Recognition of D-ribose pyranase by a nanobody

A protein surface that mixes hydrocarbon and polar groups poses two problems for a binder: covering the former closely, and compensating the latter for any water they lose. The site considered here, on D-ribose pyranase from Yersinia pseudotuberculosis serotype IB, was of this kind. Its helices presented leucine, valine and alanine among glutamines and acidic residues, with loops alongside. All structures and binding effects described here were computed rather than measured.

Target sequence: MKKGVLLNADISAVISRLGHTDQIVIGDAGLPIPATTTRIDLALTRGVPGFLQVVDVVTQEMQVENAYLAEEIVKNNPQLHEALLVLLTQLEQRQENQIALRYISHEAFKEQTKQSRAVIRSGECSPFANIILGSGVTF

Starting nanobody sequence: QLQLVESGGGLVQAGGSMRLSCAASGSIAYAFLGWHRQAPGKQRELVAAILFSATRYDDSVKGRFTISRDNTKNTVYLQMNSLKVEDTAVYYCARVDYDYGVDEYWGQGTQVTVSS

The predicted pose of the binder on its target:
Amino acid sequence: MKKGVLLNADISAVISRLGHTDQIVIGDAGLPIPATTTRIDLALTRGVPGFLQVVDVVTQEMQVENAYLAEEIVKNNPQLHEALLVLLTQLEQRQENQIALRYISHEAFKEQTKQSRAVIRSGECSPFANIILGSGVTF
Amino acid sequence: QLQLVESGGGLVQAGGSMRLSCAASGSIAYAFLGWHRQAPGKQRELVAAILFSATRYDDSVKGRFTISRDNTKNTVYLQMNSLKVEDTAVYYCARVDYDYGVDEYWGQGTQVTVSS
Repeated sequence: MKKGVLLNADISAVISRLGHTDQIVIGDAGLPIPATTTRIDLALTRGVPGFLQVVDVVTQEMQVENAYLAEEIVKNNPQLHEALLVLLTQLEQRQENQIALRYISHEAFKEQTKQSRAVIRSGECSPFANIILGSGVTF
Repeated sequence: QLQLVESGGGLVQAGGSMRLSCAASGSIAYAFLGWHRQAPGKQRELVAAILFSATRYDDSVKGRFTISRDNTKNTVYLQMNSLKVEDTAVYYCARVDYDYGVDEYWGQGTQVTVSS
């Protein structure tokens, strides 16, 4: 069995193949997933797994240099937005880098999702709980 | 109904240390937890937050305060070292859950007074 915290085989395979600037998406239960991307559906029921837990586990294995959020999260889901910033701040400390965080419209977010290598669907039912993670390098 | 109960406040001399505790009536494993403070005549401000193993601190307390938790006791802690008079405030424990909608919970507050 794997020793790390990330046990999911499909997510592990995608992360192992990421090149510099490749992107993955972690989304809520309602985010449209383009036909052009690999769907990794973790949703069991409402709230399971939670969006923040999926972000925490995935980013323990993925080097991140960019992140994109829908600007609508700031007003429509402010508490989850603040919790997500706590996770990103610790990730920067662990990686010894700065993650370029950008806010784009939800429509632009959905368009950019088409370029991702995979979309990981959580059971999260709160609004705009989606993030695009851009792959960095450890060297 | 979820309850948050703060304890550990009181009077301490500048340069001293104090540990605050916040006991929750239910599991905290997946909750976003934090400590806020409100000094007389000022707005309530975030002091420290914890989610899973990730922590964040206000710049004014960074290096002096440490947030931690014990999931088996459903308790979150704030260790406050090198206390300053400007740390005098009522300290509130806060919890945000994301399971089915967004629910926010606050404790009653505990007074911390730092004397010179």

Residues were numbered sequentially along each chain, without an antibody numbering scheme. Each step was compared with the parent sequence, meaning the best design up to that point.

Step 1. The substitution A54Q altered a CDR2 alanine that lay against target Val86, Leu87 and Gln90 and hydrogen-bonded to Gln90 through its backbone. When it was modeled, the complex was greatly destabilized, and the parent sequence was retained. The variant could not be placed reliably on the target. A plausible inference was that glutamine was too long for a position so close to the helix.

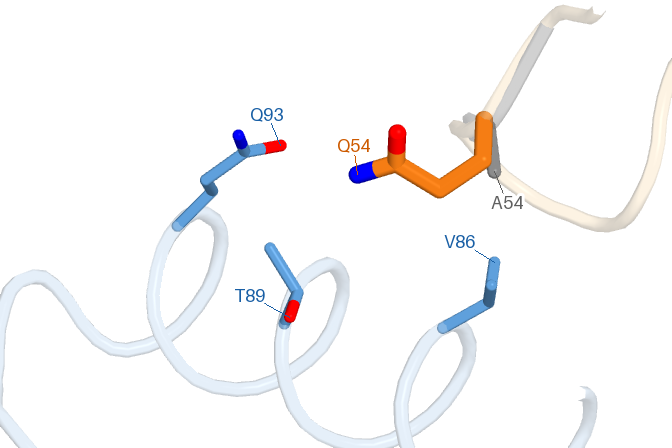
A54Q near target Val86, Thr89 and Gln93, with the parent overlaid on the new pose (old side chain gray, new orange, target residues blue). Throughout, dashed lines are the polar contacts of just the one model drawn; the description keeps to bonds found in a majority of the models.

Step 2. F32Y and Y98F were introduced together. In CDR1, Phe32 had touched target Glu82, Ala83 and Val86; in CDR3, Tyr98 had contacted target Leu52, Gln79, Leu80 and Ala83, hydrogen-bonding to the backbone of Gln79 and Leu80. The pair was predicted to leave the nanobody binding far more tightly, and the variant became the parent sequence. Both rings kept their neighbors, and Tyr32 added a hydrogen bond to target Glu82. Phe98 gave up the tyrosine's hydrogen bonds, while binder Tyr100 lost contact with target Arg46. A hydroxyl may have been useful beside the carboxylate yet costly to bury among leucines, but neither substitution was tested alone.

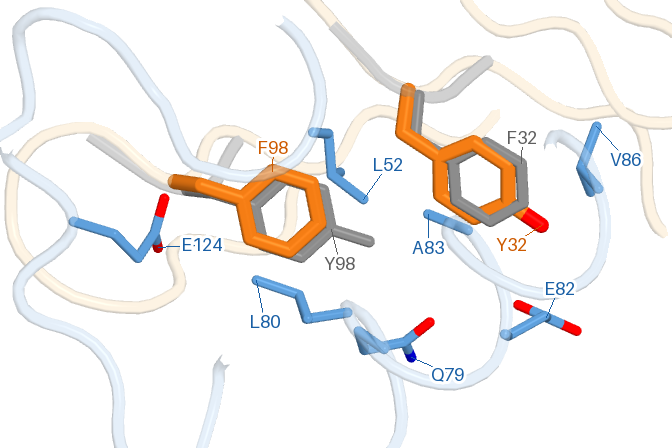
F32Y and Y98F among target Leu52, Gln79, Leu80, Glu82, Ala83 and Val86.

Step 3. F52I and A54L changed two CDR2 residues: Phe52, which spanned target Leu52, Gln53, Asp56 and Leu87, and Ala54, which faced target Val86, Leu87 and Gln90. Binding was expected to decrease sharply relative to the parent sequence, which was kept. The nanobody shifted, bringing Ile52 against target Gln53, Asp56, Val57 and Gln60. Leu54 still touched target Val86 and Leu87, but binder Tyr32 no longer rested on target Glu82 and Ala83. Loss of the ring, added bulk at position 54, or both may have displaced the binder.

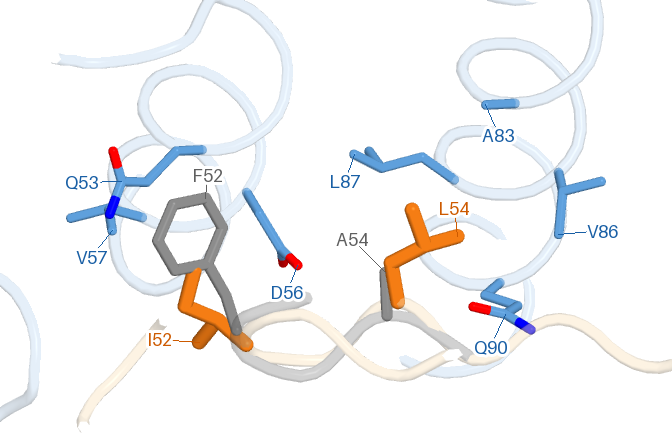
F52I and A54L near target Gln53, Asp56, Val57, Val86 and Leu87, with the parent overlaid on the new pose.

Step 4. F52S put a small polar residue in place of the ring that bridged target Leu52 and Leu87. Following this substitution, the nanobody was predicted to bind far less tightly, and Phe52 stayed. No dependable binding geometry emerged. Serine presumably could not cover the nonpolar surface between the two helices.

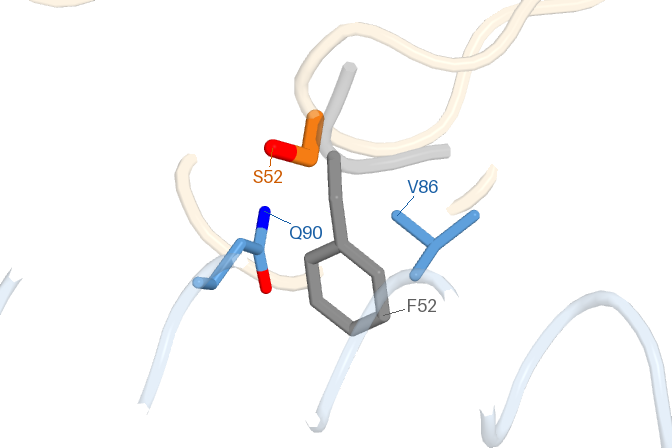
F52S near target Val86 and Gln90, with the parent overlaid on the new pose.

Step 5. A54F and F98N replaced the alanine beside target Val86, Leu87 and Gln90 and the ring set among target Leu52, Gln79, Leu80 and Ala83. The variant's computed grip was much looser than before, and it was set aside. Its position on the target was uncertain. Crowding at binder position 54 and lost hydrophobic contact at 98 were both reasonable explanations.

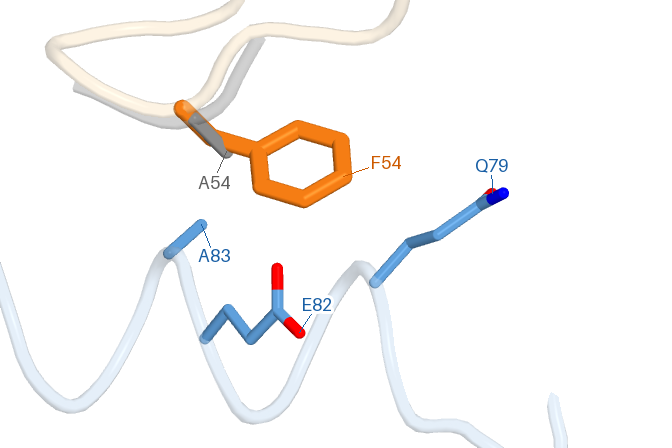
A54F near target Gln79, Glu82 and Ala83, with the parent overlaid on the new pose.

Step 6. Y100L exchanged a CDR3 tyrosine that had no persistent target contact in the parent sequence. When it was modeled, the stability of the complex was essentially unaffected, and tyrosine was retained. Leu100 only grazed target Arg46, while binder Glu104 gained contact with target Gln79. Neither side chain at position 100 appeared to contribute much in this setting.

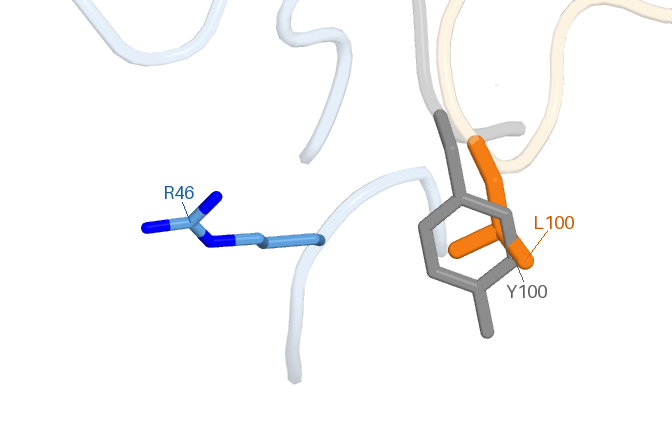
Y100L beside target Arg46.

Step 7. L51I moved the branch point of a CDR2 side chain that touched target Leu52, Ala83 and Leu87. By prediction, it left the nanobody binding more tightly, and it entered the parent sequence. Ile51 lay against target Val86 and Leu87. Binder Tyr100 regained target Arg46, while binder Phe98 lost target Ala83. Since the isomers are similarly hydrophobic, shape was the likely cause, although the contacts alone did not explain the gain.

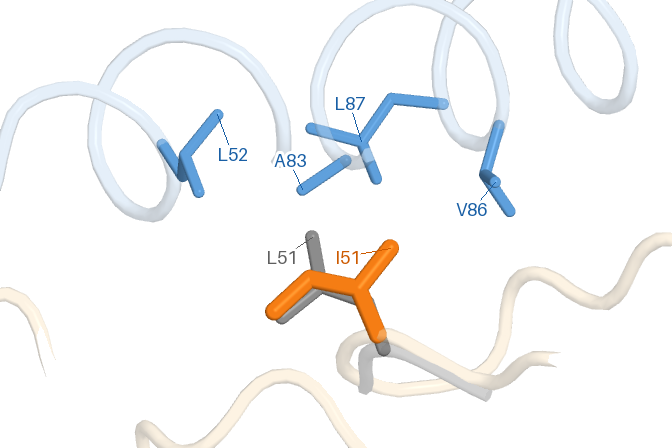
L51I among target Leu52, Ala83, Val86 and Leu87.

Step 8. Y32M and F52L made two aromatic residues aliphatic. Binder Tyr32 had hydrogen-bonded to target Glu82 and covered Ala83 and Val86, while binder Phe52 had met target Leu52, Gln53, Asp56 and Leu87. Binding was expected to decrease, so neither substitution was adopted. Met32 touched only target Ala83, whereas the new leucine kept the phenylalanine's partners. Hydrogen bonds gained from binder Ser53 and Thr55 to target Asp56 and Gln90, respectively, apparently did not offset the loss of the rings and the Glu82 bond.

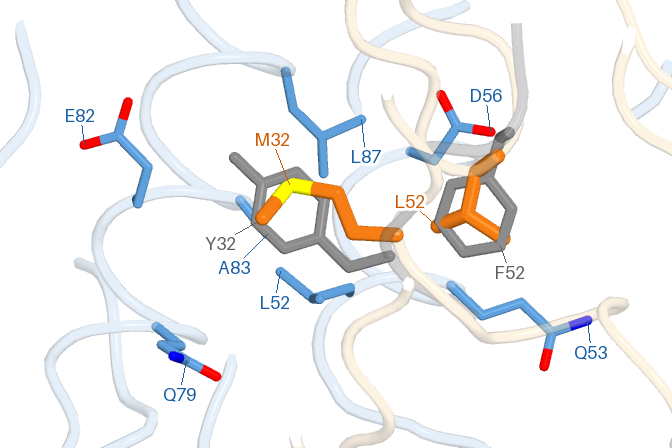
Y32M and F52L among target Leu52, Gln53, Asp56, Glu82, Ala83 and Leu87.

Step 9. D99G removed a CDR3 carboxylate from a residue that only brushed target Arg46 and Gly47. Following this substitution, the nanobody was predicted to bind more tightly, and the variant became the parent sequence. The Gly99 backbone hydrogen-bonded to target Glu124 and to the backbone of Cys125. Binder Tyr100 gained a hydrogen bond to target Arg46 and contact with Cys125, and binder Phe98 recovered target Ala83. Glycine, small and conformationally permissive, probably let CDR3 approach the target loop; relief of repulsion from Glu124 may also have helped.

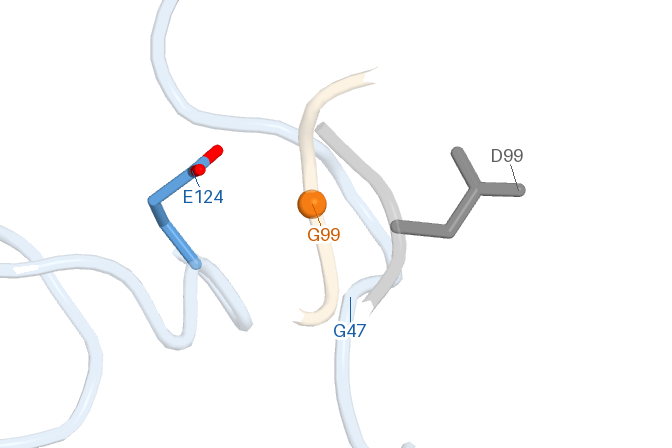
D99G beside target Gly47 and Glu124.

Step 10. F52K and G101Y replaced the ring over target Leu52, Gln53, Asp56 and Leu87 and a CDR3 glycine whose backbone bonded to that of target Cys125. The modeled grip was far looser than before, and the parent sequence stood. Lys52 scarcely reached target Asp56, and Tyr101 found no lasting partner. The hydrogen bonds from binder Tyr32 and Tyr100 also disappeared, although binder Tyr30 gained contacts with target Leu52 and Asp56. Lost nonpolar packing or lost backbone pairing could each have been responsible.

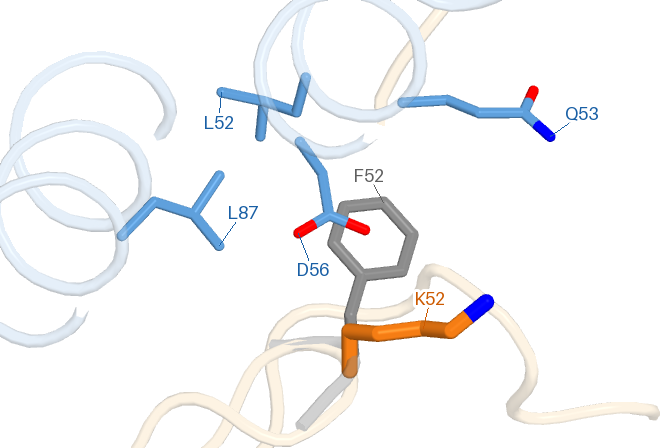
F52K near target Leu52, Gln53, Asp56 and Leu87.

Step 11. V96Q and G99T altered a CDR3 valine resting on target Gln79 and the glycine bonded to target Glu124 and Cys125. When they were modeled, the complex was strongly destabilized, and both were dropped. Gln96 still met target Gln79, but Thr99 lacked the glycine's hydrogen bonds, and binder Tyr100 parted from target Arg46. The pattern suggested that a side chain at 99 obstructed the loop's approach, without excluding a cost from Gln96.

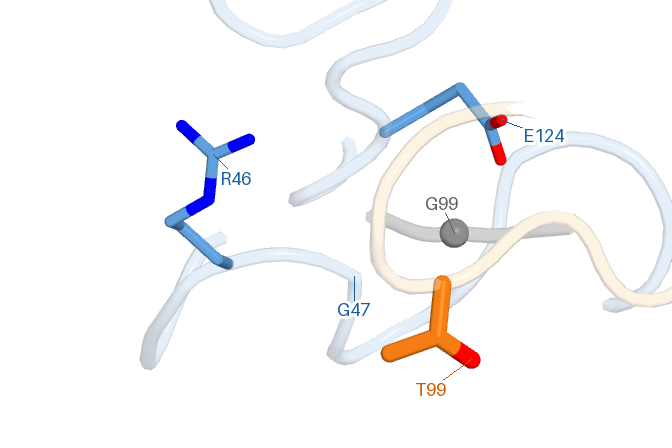
G99T near target Arg46, Gly47 and Glu124.

Step 12. F52Y and G99I added a hydroxyl to the ring between target Leu52 and Leu87 and a branched side chain to the glycine beside target Glu124 and Cys125. Together they were predicted to leave the nanobody binding much less tightly, and neither was kept. Tyr52 hydrogen-bonded to the backbone of target Gln53 but lost Leu87. Ile99, like threonine, merely skimmed target Arg46 and Gly47. The missing backbone bonds at 99 offered a likely reason, with the effect of Tyr52 unresolved.

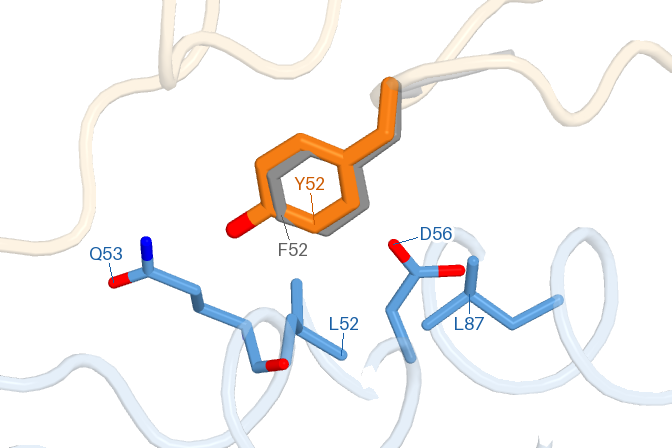
F52Y near target Leu52, Gln53, Asp56 and Leu87.

Step 13. Y32M and G99L replaced the tyrosine on target Glu82, Ala83 and Val86 and the glycine paired with target Glu124 and Cys125. Binding was expected to fall below that of the parent sequence, which was retained. Met32 touched target Glu82 and Ala83 without a hydrogen bond, and Leu99 lay against target Gly47. Binder Arg56 gained a salt bridge to target Glu82, seemingly too little to repay the hydrogen bonds lost at binder positions 32, 53, 99 and 100.

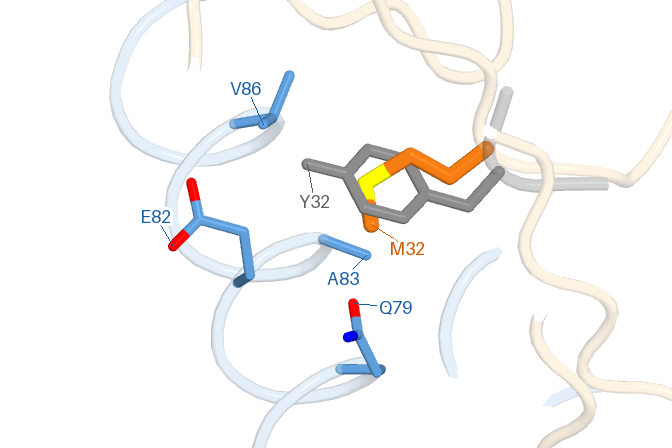
Y32M near target Gln79, Glu82, Ala83 and Val86.

Step 14. Y32R placed a cation where tyrosine had bonded to target Glu82 and covered Ala83 and Val86. Following this substitution, the nanobody was predicted to bind far less tightly, and Tyr32 remained. No trustworthy arrangement of the complex was obtained. A charge complementary to Glu82 was apparently no substitute for a ring that also covered the adjoining hydrocarbon.

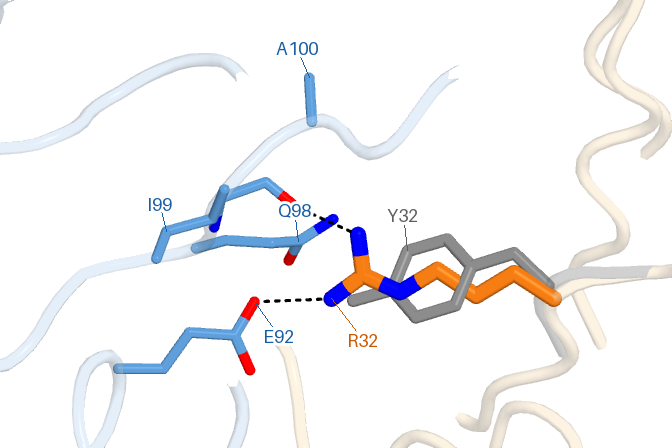
Y32R near target Glu92, Gln98, Ile99 and Ala100, with the parent overlaid on the new pose.

The best design overall was that of step 9. It carried F32Y, L51I, Y98F and D99G, had a confidently modeled interface, and was predicted to bind far more tightly than the starting nanobody.

Final sequence: QLQLVESGGGLVQAGGSMRLSCAASGSIAYAYLGWHRQAPGKQRELVAAIIFSATRYDDSVKGRFTISRDNTKNTVYLQMNSLKVEDTAVYYCARVDFGYGVDEYWGQGTQVTVSS

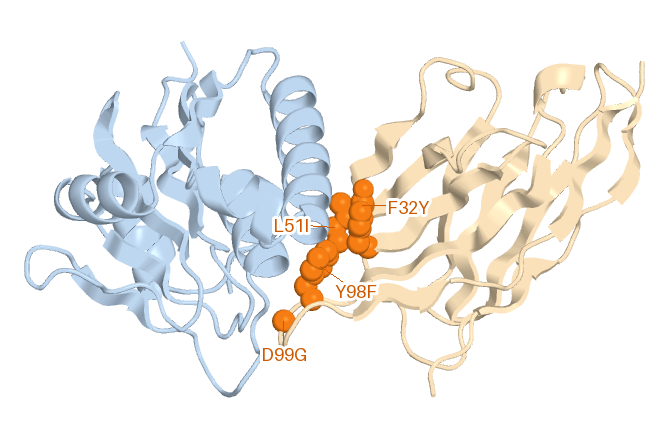
The final complex, with the target pale blue, the binder pale orange and the side chains that differ from the start as orange spheres.

Against the target's helices, the predictions favored three aromatic residues on the binder. Tyr32 combined packing with a hydrogen bond to target Glu82, Phe52 bridged target Leu52 and Leu87, and Phe98 lay against target Leu52 and Leu80, although the benefits of Tyr32 and Phe98 over the starting residues were seen only jointly. Nearby, the models preferred isoleucine to leucine at binder position 51 and a small alanine at 54.

Against the target's loops, the predictions favored an accessible backbone, with binder Gly99 and Gly101 pairing with target Cys125. Binder Tyr100 tolerated replacement by leucine, but that was tested only before it hydrogen-bonded to target Arg46. The changes to avoid were loss of the ring at binder positions 32, 52 or 98, added bulk at 54, and side chains at 99 or 101, with the cautions for 98 and 101 each resting on a single double substitution.